The nanobody covers a largely helical surface of a DUF2007 domain-containing protein from Bacteroidales. This surface comprises one helical stretch, the short glycine-containing loop that follows it, and an acidic helical stretch near the C-terminus. All structures and effects described here come from computation, and none from experiment.

Target sequence: MKDLKSKTLILRTYETLAEAMYDKQALEQGGIQSFLSDSTVVQLYPMFSSPFGGIKLHVFEHDEEAANKLLDEIHADEKP

Starting nanobody: QVQLQESGGGLVQAGGSLRLSCAASGSISSHSLRTWYRQAPGKQREWVATMVSEDTIRYASSVEGRFTLSRDNAKNTVYLQMNSLKPEDTAVYYCNLLSRRGNYWGQGTQVTVSS

In silico complex, binder last:
């Protein structure tokens, strides 16, 4: 039996906190939990992004498809 | 500037129905208005339903099968049809609009379900 809440993956990577926070808010408004960057490093050093990978947005594995669909729709709606 | 106005709340007996509306005005994308939340007294604000796309709607497990979300893009209005209401559904219901310019909430509409 798989532990649904224990496994996460990196959904997106960002160069700025503002973009990462926007997508995090978007997922939360779709009922999808998400977390910025590797939680241990980010929690110890707030506002720090990985120097080799930018700011990372994580979701639980079981939410990957729904999360991608929601973000794709939101970003498509914002096009001129 | 975006303004949201919820309506349609009221007092209803358990098992009854209500239809909530949320109209958005101001400078918005037609698809930005997609989400309902609710907040019962003494509890944290709880996600209820989101239109992910025109074909895909997500609901909280506590309301799935009883609530139906729909949207009229021409009127910038989102609706929540609430059927088979329970006392546990008693809350202030908020619509929510997230855009690059801001995260907007209405003042809410009270739904009270009596047993």
């Amino acid at each position: 039996m798989k532990d649904l809440k224990s496994k996460t993956l990196i959904l997106r990577t960002y160069e700025t906190l503002a973009e990462a926070m926007y997508d995090k808010q978007a997922l939360e408004q779709g009922g999808i939990q998400s977390f910025l960057s590797d939680s241990t490093v980010v929690q110890l050093y707030p506002m720090f992004s990985s120097p080799f990978g930018g700011i990372k947005l994580h979701v639980f594995e079981h939410d990957e498809e729904a999360a991608n669909k929601l973000l794709d729709e939101i970003h498509a709606d914002e096009k001129p | 500037q975006v303004q949201l106005q919820e309506s349609g709340g009221g007092l209803v007996q358990a098992g009854g129905s209500l239809r909530l509306s949320c109209a958005a005005s101001g400078s918005i994308s037609s698809h930005s208005l997609r989400t309902w939340y609710r907040q019962a007294p003494g509890k944290q604000r709880e996600w209820v339903a989101t239109m992910v796309s025109e074909d895909t709607i997500r609901y909280a497990s506590s309301v799935e099968g009883r609530f139906t979300l729909s949207r009229d893009n021409a009127k910038n209005t989102v609706y929540l049809q609430m059927n088979s209401l329970k006392p546990e559904d008693t809350a202030v219901y908020y619509c929510n609009l997230l855009s690059r310019r801001g995260n907007y909430w209405g003042q809410g509409t009270q739904v009270t379900v009596s047993s």

Residues are numbered sequentially along each chain, without an antibody numbering scheme. The starting nanobody is the initial running best.

## Candidate 1: positions 34 and 58

R34F replaces a CDR1 arginine that forms a salt bridge with target Asp77. R58V replaces a CDR2 arginine that hydrogen-bonds to the target's Gly30 backbone and rests against Ile32. The pair is computed to be highly unfavorable. No reliable binding arrangement emerges; losing the arginines' reach and polar bonds may be responsible, but their contributions cannot be separated.

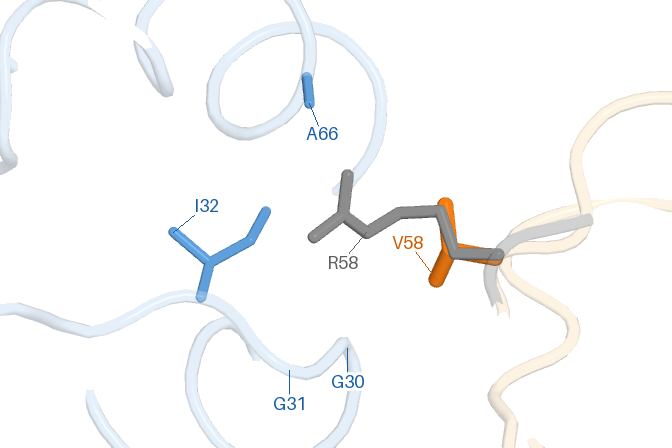
R58V is laid onto the earlier design's pose near target Gly30, Gly31 and Ile32, with the old side chain gray, the new one orange and target residues blue. Throughout, dashed lines are the polar contacts of just the one model drawn; the text goes by what most predictions agree on, which may be fewer bonds.

## Candidate 2: position 103

N103D alters a CDR3 asparagine that hydrogen-bonds to target Gln29. The swap is predicted to be harmless but no improvement, and is not kept. The aspartate bonds to target Gln25 instead, so a similarly sized polar group apparently trades one glutamine partner for another.

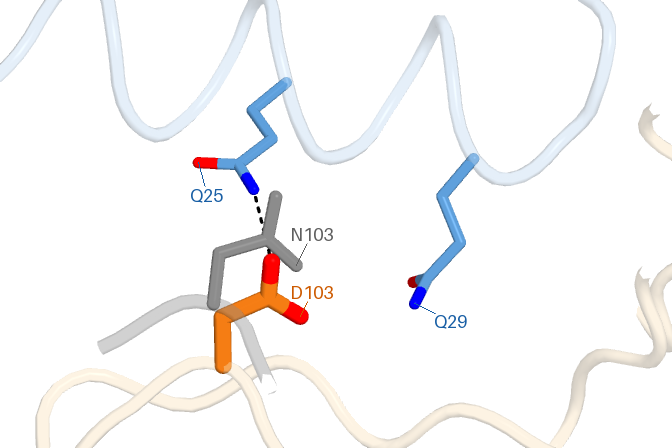
N103D is shown with target Gln25 and Gln29.

## Candidate 3: positions 53 and 98

S53K changes a CDR2 serine lying against target Glu73, while L98V shortens a CDR3 leucine that contacts target Tyr22, Gln25, Ala26 and Gln29. This candidate is predicted to bind far more weakly. The complex cannot be modelled with confidence. Valine may be too short to cover the helix, or lysine too long for its site.

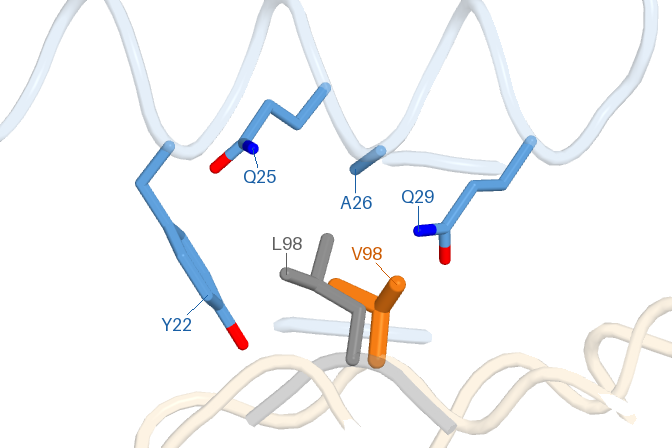
L98V is laid onto the earlier design's pose beside target Tyr22, Gln25, Ala26 and Gln29.

## Candidate 4: positions 31 and 56

H31R replaces a CDR1 histidine resting on target Asp77, and T56Y a CDR2 threonine that touches and hydrogen-bonds to target Lys69. The result is superior by the score and becomes the running best. Binder Arg31 forms a salt bridge and a backbone hydrogen bond with Asp77, while binder Tyr56 spreads over target Lys69, Leu70 and Glu73. Both complementary charge and broader packing plausibly contribute.

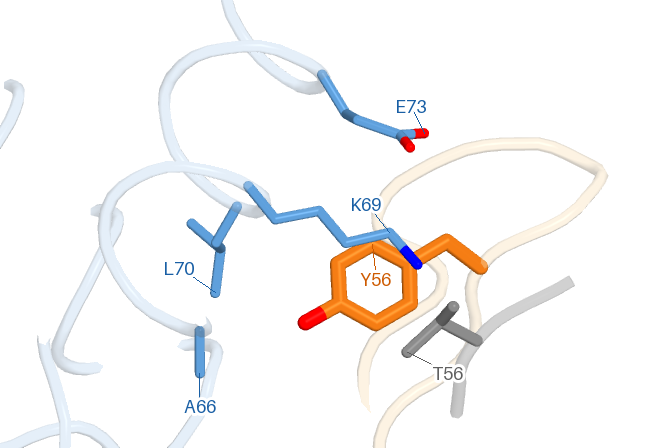
T56Y is shown with target Ala66, Lys69, Leu70 and Glu73.

## Candidate 5: positions 98 and 99

In CDR3, L98F enlarges the leucine on target Tyr22, Gln25, Ala26 and Gln29, and S99Q lengthens a serine that only grazes Tyr22. Tighter binding is predicted, and both swaps enter the running best. The phenylalanine keeps the leucine's partners, perhaps covering them more fully, while the glutamine remains peripheral. Elsewhere, binder Arg31 gains a salt bridge to target Glu73 and binder Arg34 loses its own to Asp77. Neither swap can be credited alone.

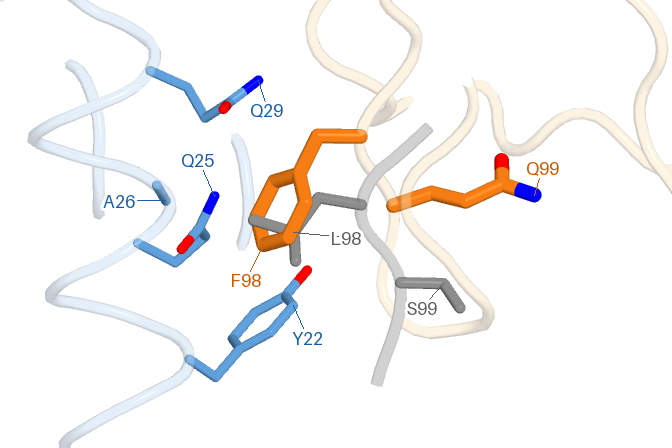
L98F and S99Q are shown with target Tyr22, Gln25, Ala26 and Gln29.

## Candidate 6: positions 52 and 56

V52I extends a CDR2 valine touching target Leu70 and Glu73. Y56S removes the tyrosine, which now lies on target Lys69 and Leu70 and bonds to the Ala66 backbone. By the score, the candidate is far inferior. The isoleucine keeps the valine's contacts, but the serine reaches only Lys69, making lost aromatic coverage the likelier cause.

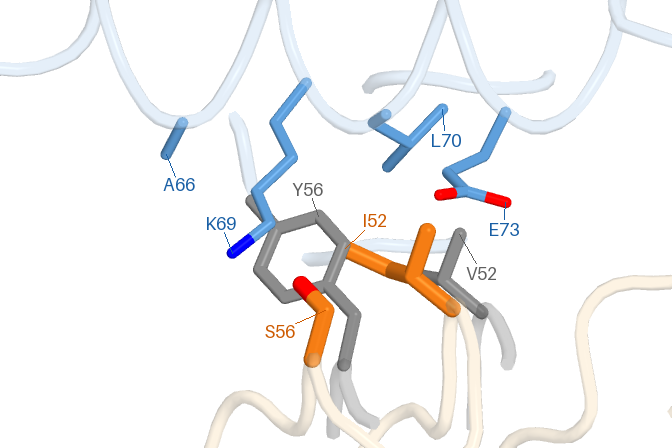
V52I and Y56S are shown with target Ala66, Lys69, Leu70 and Glu73.

## Candidate 7: position 50

T50A trims a CDR2 threonine that contacts target Gln29 and Gly30 and hydrogen-bonds to the Gln29 backbone. The swap is predicted to be helpful and joins the running best. The alanine touches only Gly30, but new contacts appear in CDR1: binder Ser29 bonds to target Asp77, and binder Leu33 meets Gln29. Binder Arg31 gains target Ala76 while losing its Asp77 salt bridge. A smaller side chain probably lets the nanobody settle better, outweighing the lost bonds.

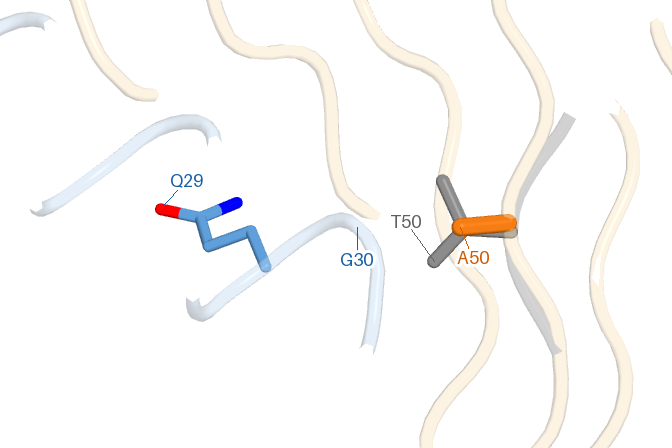
T50A is shown with target Gln29 and Gly30.

## Candidate 8: positions 50 and 56

A50T restores threonine in place of the alanine on target Gly30. Y56S removes a ring that now spans target Gly30, Ile32, Ala66, Lys69 and Leu70 and bonds to the Gly30 backbone. Together they are computed to be strongly unfavorable. The threonine regains its bond to the target's Gln29 backbone, but the serine scarcely reaches the target. The drop exceeds what T50A gained, suggesting that the tyrosine matters too.

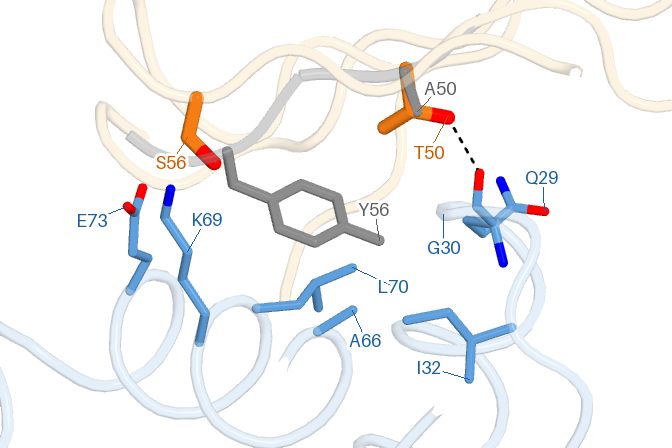
Y56S and A50T are shown with target Gln29, Gly30, Ile32, Ala66, Lys69 and Leu70.

## Candidate 9: positions 29 and 55

S29R replaces the CDR1 serine bonded to target Asp77, and D55E lengthens a CDR2 aspartate close to the like-charged target Glu73. The candidate is predicted to bind more weakly and is discarded. Neither new side chain makes firm contact, and binder Arg31 slips off target Ile74 and Ala76, suggesting that CDR1 is disturbed.

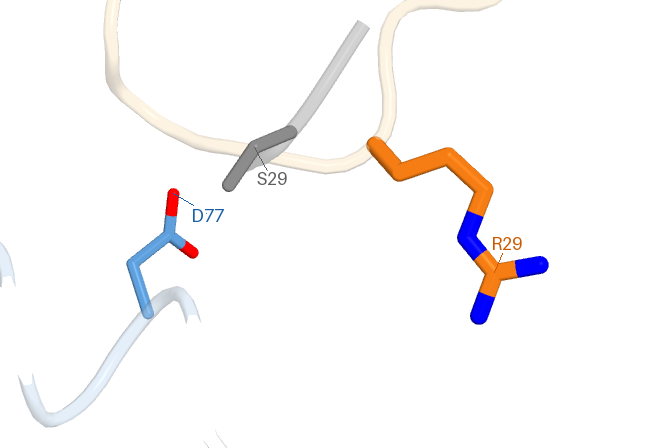
S29R is shown with target Asp77.

## Candidate 10: position 29

S29R now stands alone, again replacing the serine bonded to target Asp77. It is predicted to be harmful. Although the arginine bonds to the backbone of target Asp77 and Lys79, it forms no salt bridge, and binder Arg31 again leaves Ile74 and Ala76. A long residue here seems to cost its neighbors their packing, which could also explain candidate 9.

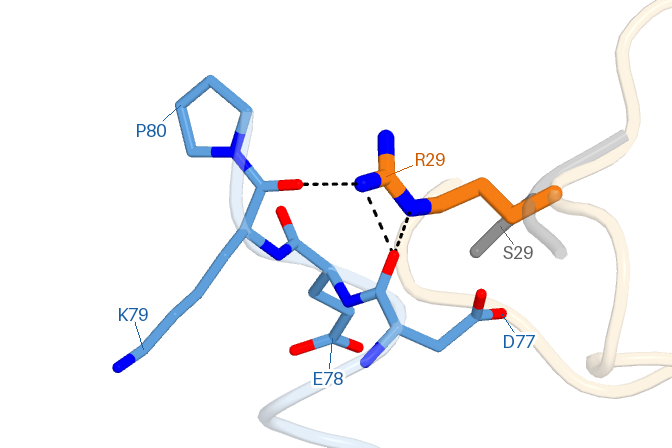
S29R is shown with target Asp77, Glu78, Lys79 and Pro80.

## Candidate 11: positions 58 and 98

R58E reverses the charge of an arginine that now only brushes the target's loop, Asp63 and Ala66. F98Y adds a hydroxyl to the ring on target Tyr22, Gln25, Ala26 and Gln29. Much weaker binding is predicted. No dependable complex is obtained, leaving open whether Asp63 repels the glutamate or the hydroxyl fits poorly against the helix.

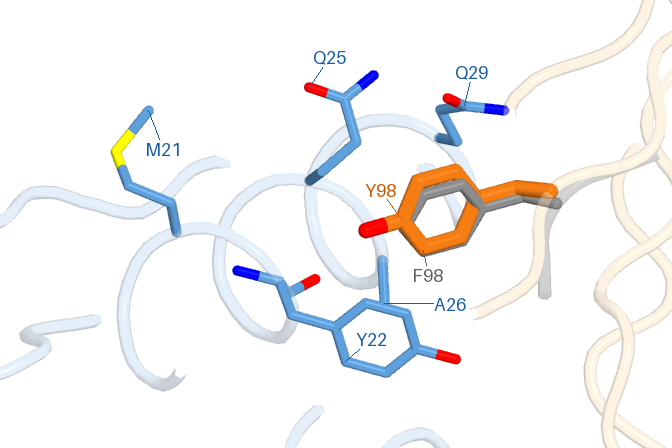
F98Y is laid onto the earlier design's pose beside target Tyr22, Gln25, Ala26 and Gln29.

## Candidate 12: positions 56 and 58

Y56Q replaces the tyrosine spanning the target's loop and C-terminal helix, and R58K the arginine lightly touching that loop. The pair is markedly inferior by the score. The glutamine bonds to the backbone of target Ala66 and Leu70 but leaves Gly30 and Ile32 behind, while the lysine bonds to the Gly31 backbone. These polar contacts apparently cannot replace the ring's packing, though the lysine may share the blame.

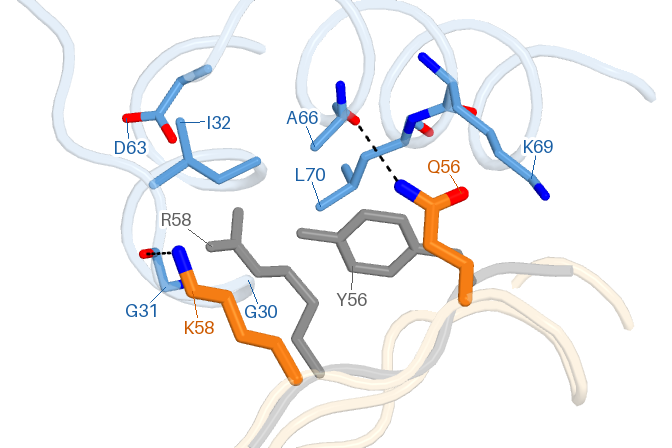
Y56Q and R58K are shown with target Gly30, Gly31, Ile32, Ala66, Lys69 and Leu70.

## Candidate 13: position 55

D55E by itself lengthens the aspartate near target Glu73. The swap is computed to be neutral, and the running best stands. The glutamate touches Glu73 without other contacts changing, consistent with S29R having caused the loss in candidate 9.

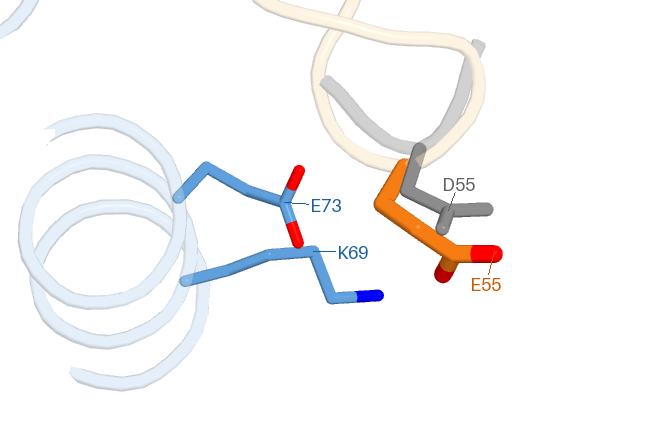
D55E is shown with target Lys69 and Glu73.

## Candidate 14: position 100

R100H replaces a CDR3 arginine that lies against target Tyr22, bonds to it through the backbone, and forms a salt bridge with Glu78. The change is computed to be unfavorable. Only the backbone bond survives, presumably because histidine lacks the length and charge needed to cover Tyr22 and pair with Glu78.

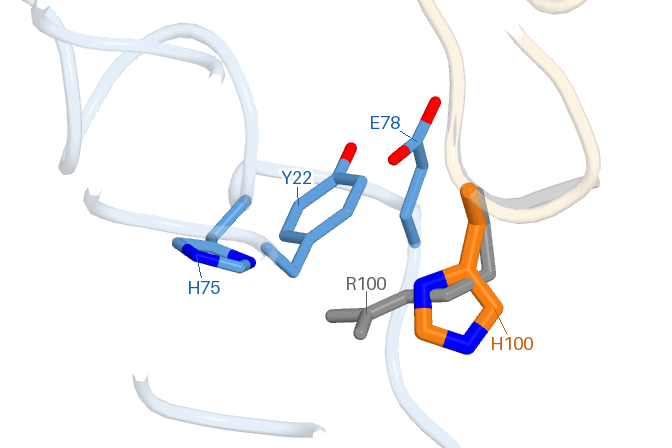
R100H is shown with target Tyr22, His75 and Glu78.

## Candidate 15: positions 33 and 96

L33G removes a CDR1 side chain resting on target Ala26, Gln29 and Gly30, and N96Y replaces a CDR3 asparagine hydrogen-bonded to Gln29. This combination is predicted to be harmful. The glycine makes no lasting contact, the tyrosine touches Gln29 without bonding, and binder Arg31 loses its Glu73 salt bridge. Lost packing and lost polar bonds may both contribute.

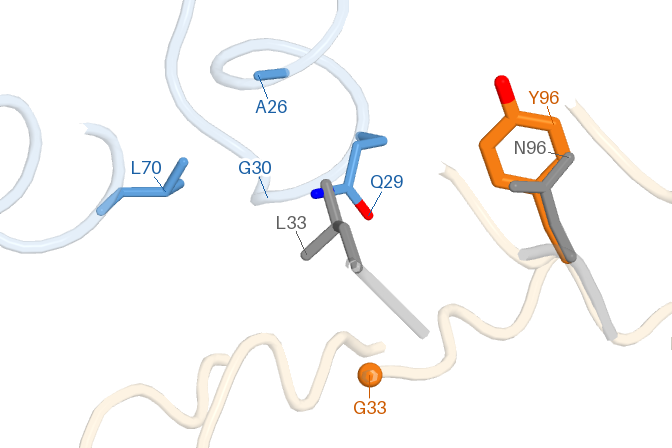
L33G and N96Y are shown with target Ala26, Gln29, Gly30 and Leu70.

## Candidate 16: positions 35 and 103

T35W replaces a CDR1 threonine bonded to the target's Gln29 backbone, and N103R the CDR3 asparagine that also bonds to Gln29. The candidate is predicted to bind much more weakly. Both larger residues touch Gln29 without hydrogen-bonding, and binder Leu33 loses target Ala26 and Gly30, which suggests crowding around the glutamine.

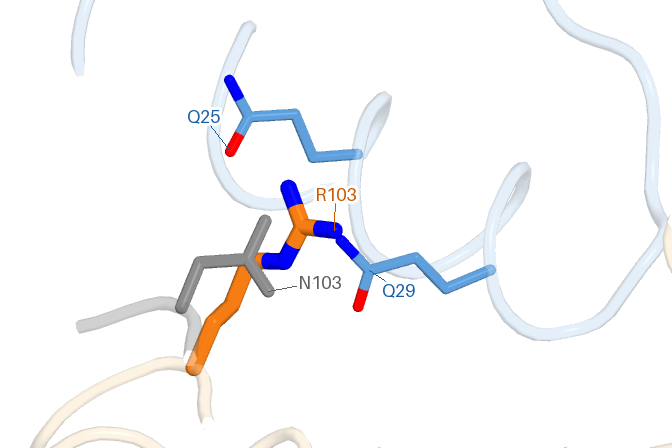
N103R is shown with target Gln25 and Gln29.

## Candidate 17: position 55

D55G removes the binder's negative charge near target Glu73. Predicted binding is essentially unchanged, and the swap is not adopted. The glycine hardly meets the target. Since aspartate, glutamate and glycine fare alike, any repulsion here appears to matter little.

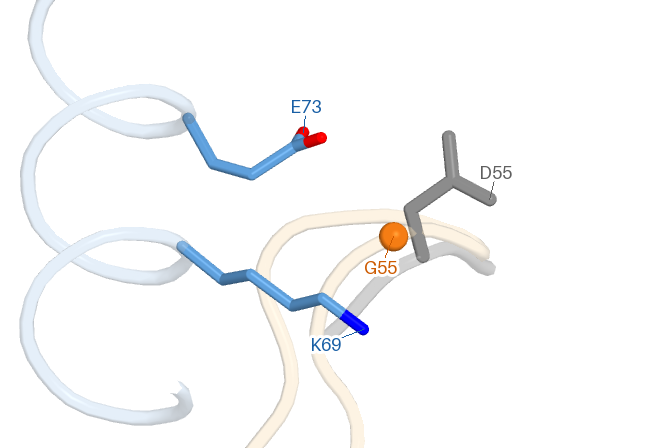
D55G is shown with target Lys69 and Glu73.

## Candidate 18: positions 56 and 103

Y56H puts a smaller ring in place of the tyrosine spanning the target's loop and C-terminal helix, and N103S shortens the asparagine bonded to target Gln29. The result is inferior by the score. The histidine retains target Lys69 and Leu70 and bonds to Glu73 but leaves the loop, while the serine loses the Gln29 bond. Either loss could explain the decline.

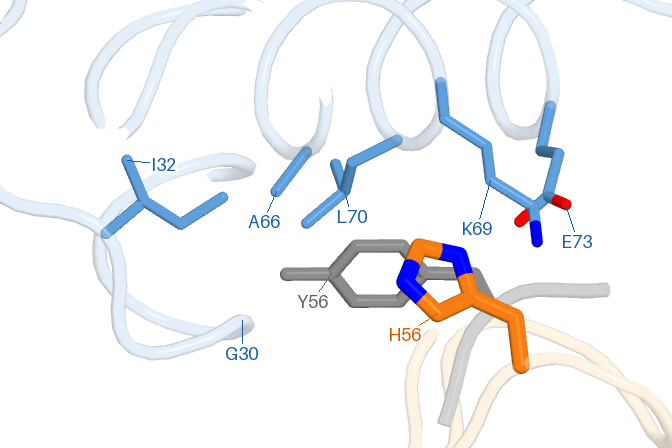
Y56H is shown with target Gly30, Ile32, Ala66, Lys69, Leu70 and Glu73.

## What the predictions favor

The best design overall is candidate 7, carrying H31R, T50A, T56Y, L98F and S99Q. It has a confidently modelled interface and is predicted to bind far more tightly than the starting nanobody.

Final sequence: QVQLQESGGGLVQAGGSLRLSCAASGSISSRSLRTWYRQAPGKQREWVAAMVSEDYIRYASSVEGRFTLSRDNAKNTVYLQMNSLKPEDTAVYYCNLFQRRGNYWGQGTQVTVSS

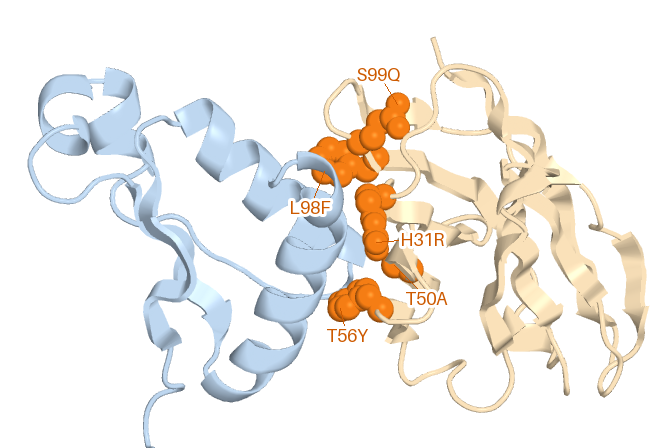
The final complex is shown with the target pale blue, the binder pale orange and the side chains that differ from the start as orange spheres.

The predictions favor aromatic packing at two binder positions: Tyr56, spanning the target from Gly30 and Ile32 to Ala66, Lys69 and Leu70, and Phe98, over target Tyr22, Gln25, Ala26 and Gln29. Between them, a small alanine at binder position 50 suits target Gly30, with binder Leu33 packing nearby. Target Gln29 appears best served by compact hydrogen-bonding partners, namely binder Thr35, Asn96 and Asn103, although aspartate is tolerated at 103. The target's acidic end favors arginines at binder positions 31 and 100, paired with Glu73 and Glu78, and a small serine at 29 for Asp77. Binder position 55 accepts both substitutions tried.

Single swaps argue against arginine at binder position 29, threonine at 50 and histidine at 100. Paired swaps, whose effects are harder to assign, argue against shrinking binder Tyr56, replacing Arg58, placing valine or tyrosine at 98, and crowding target Gln29 with bulky side chains.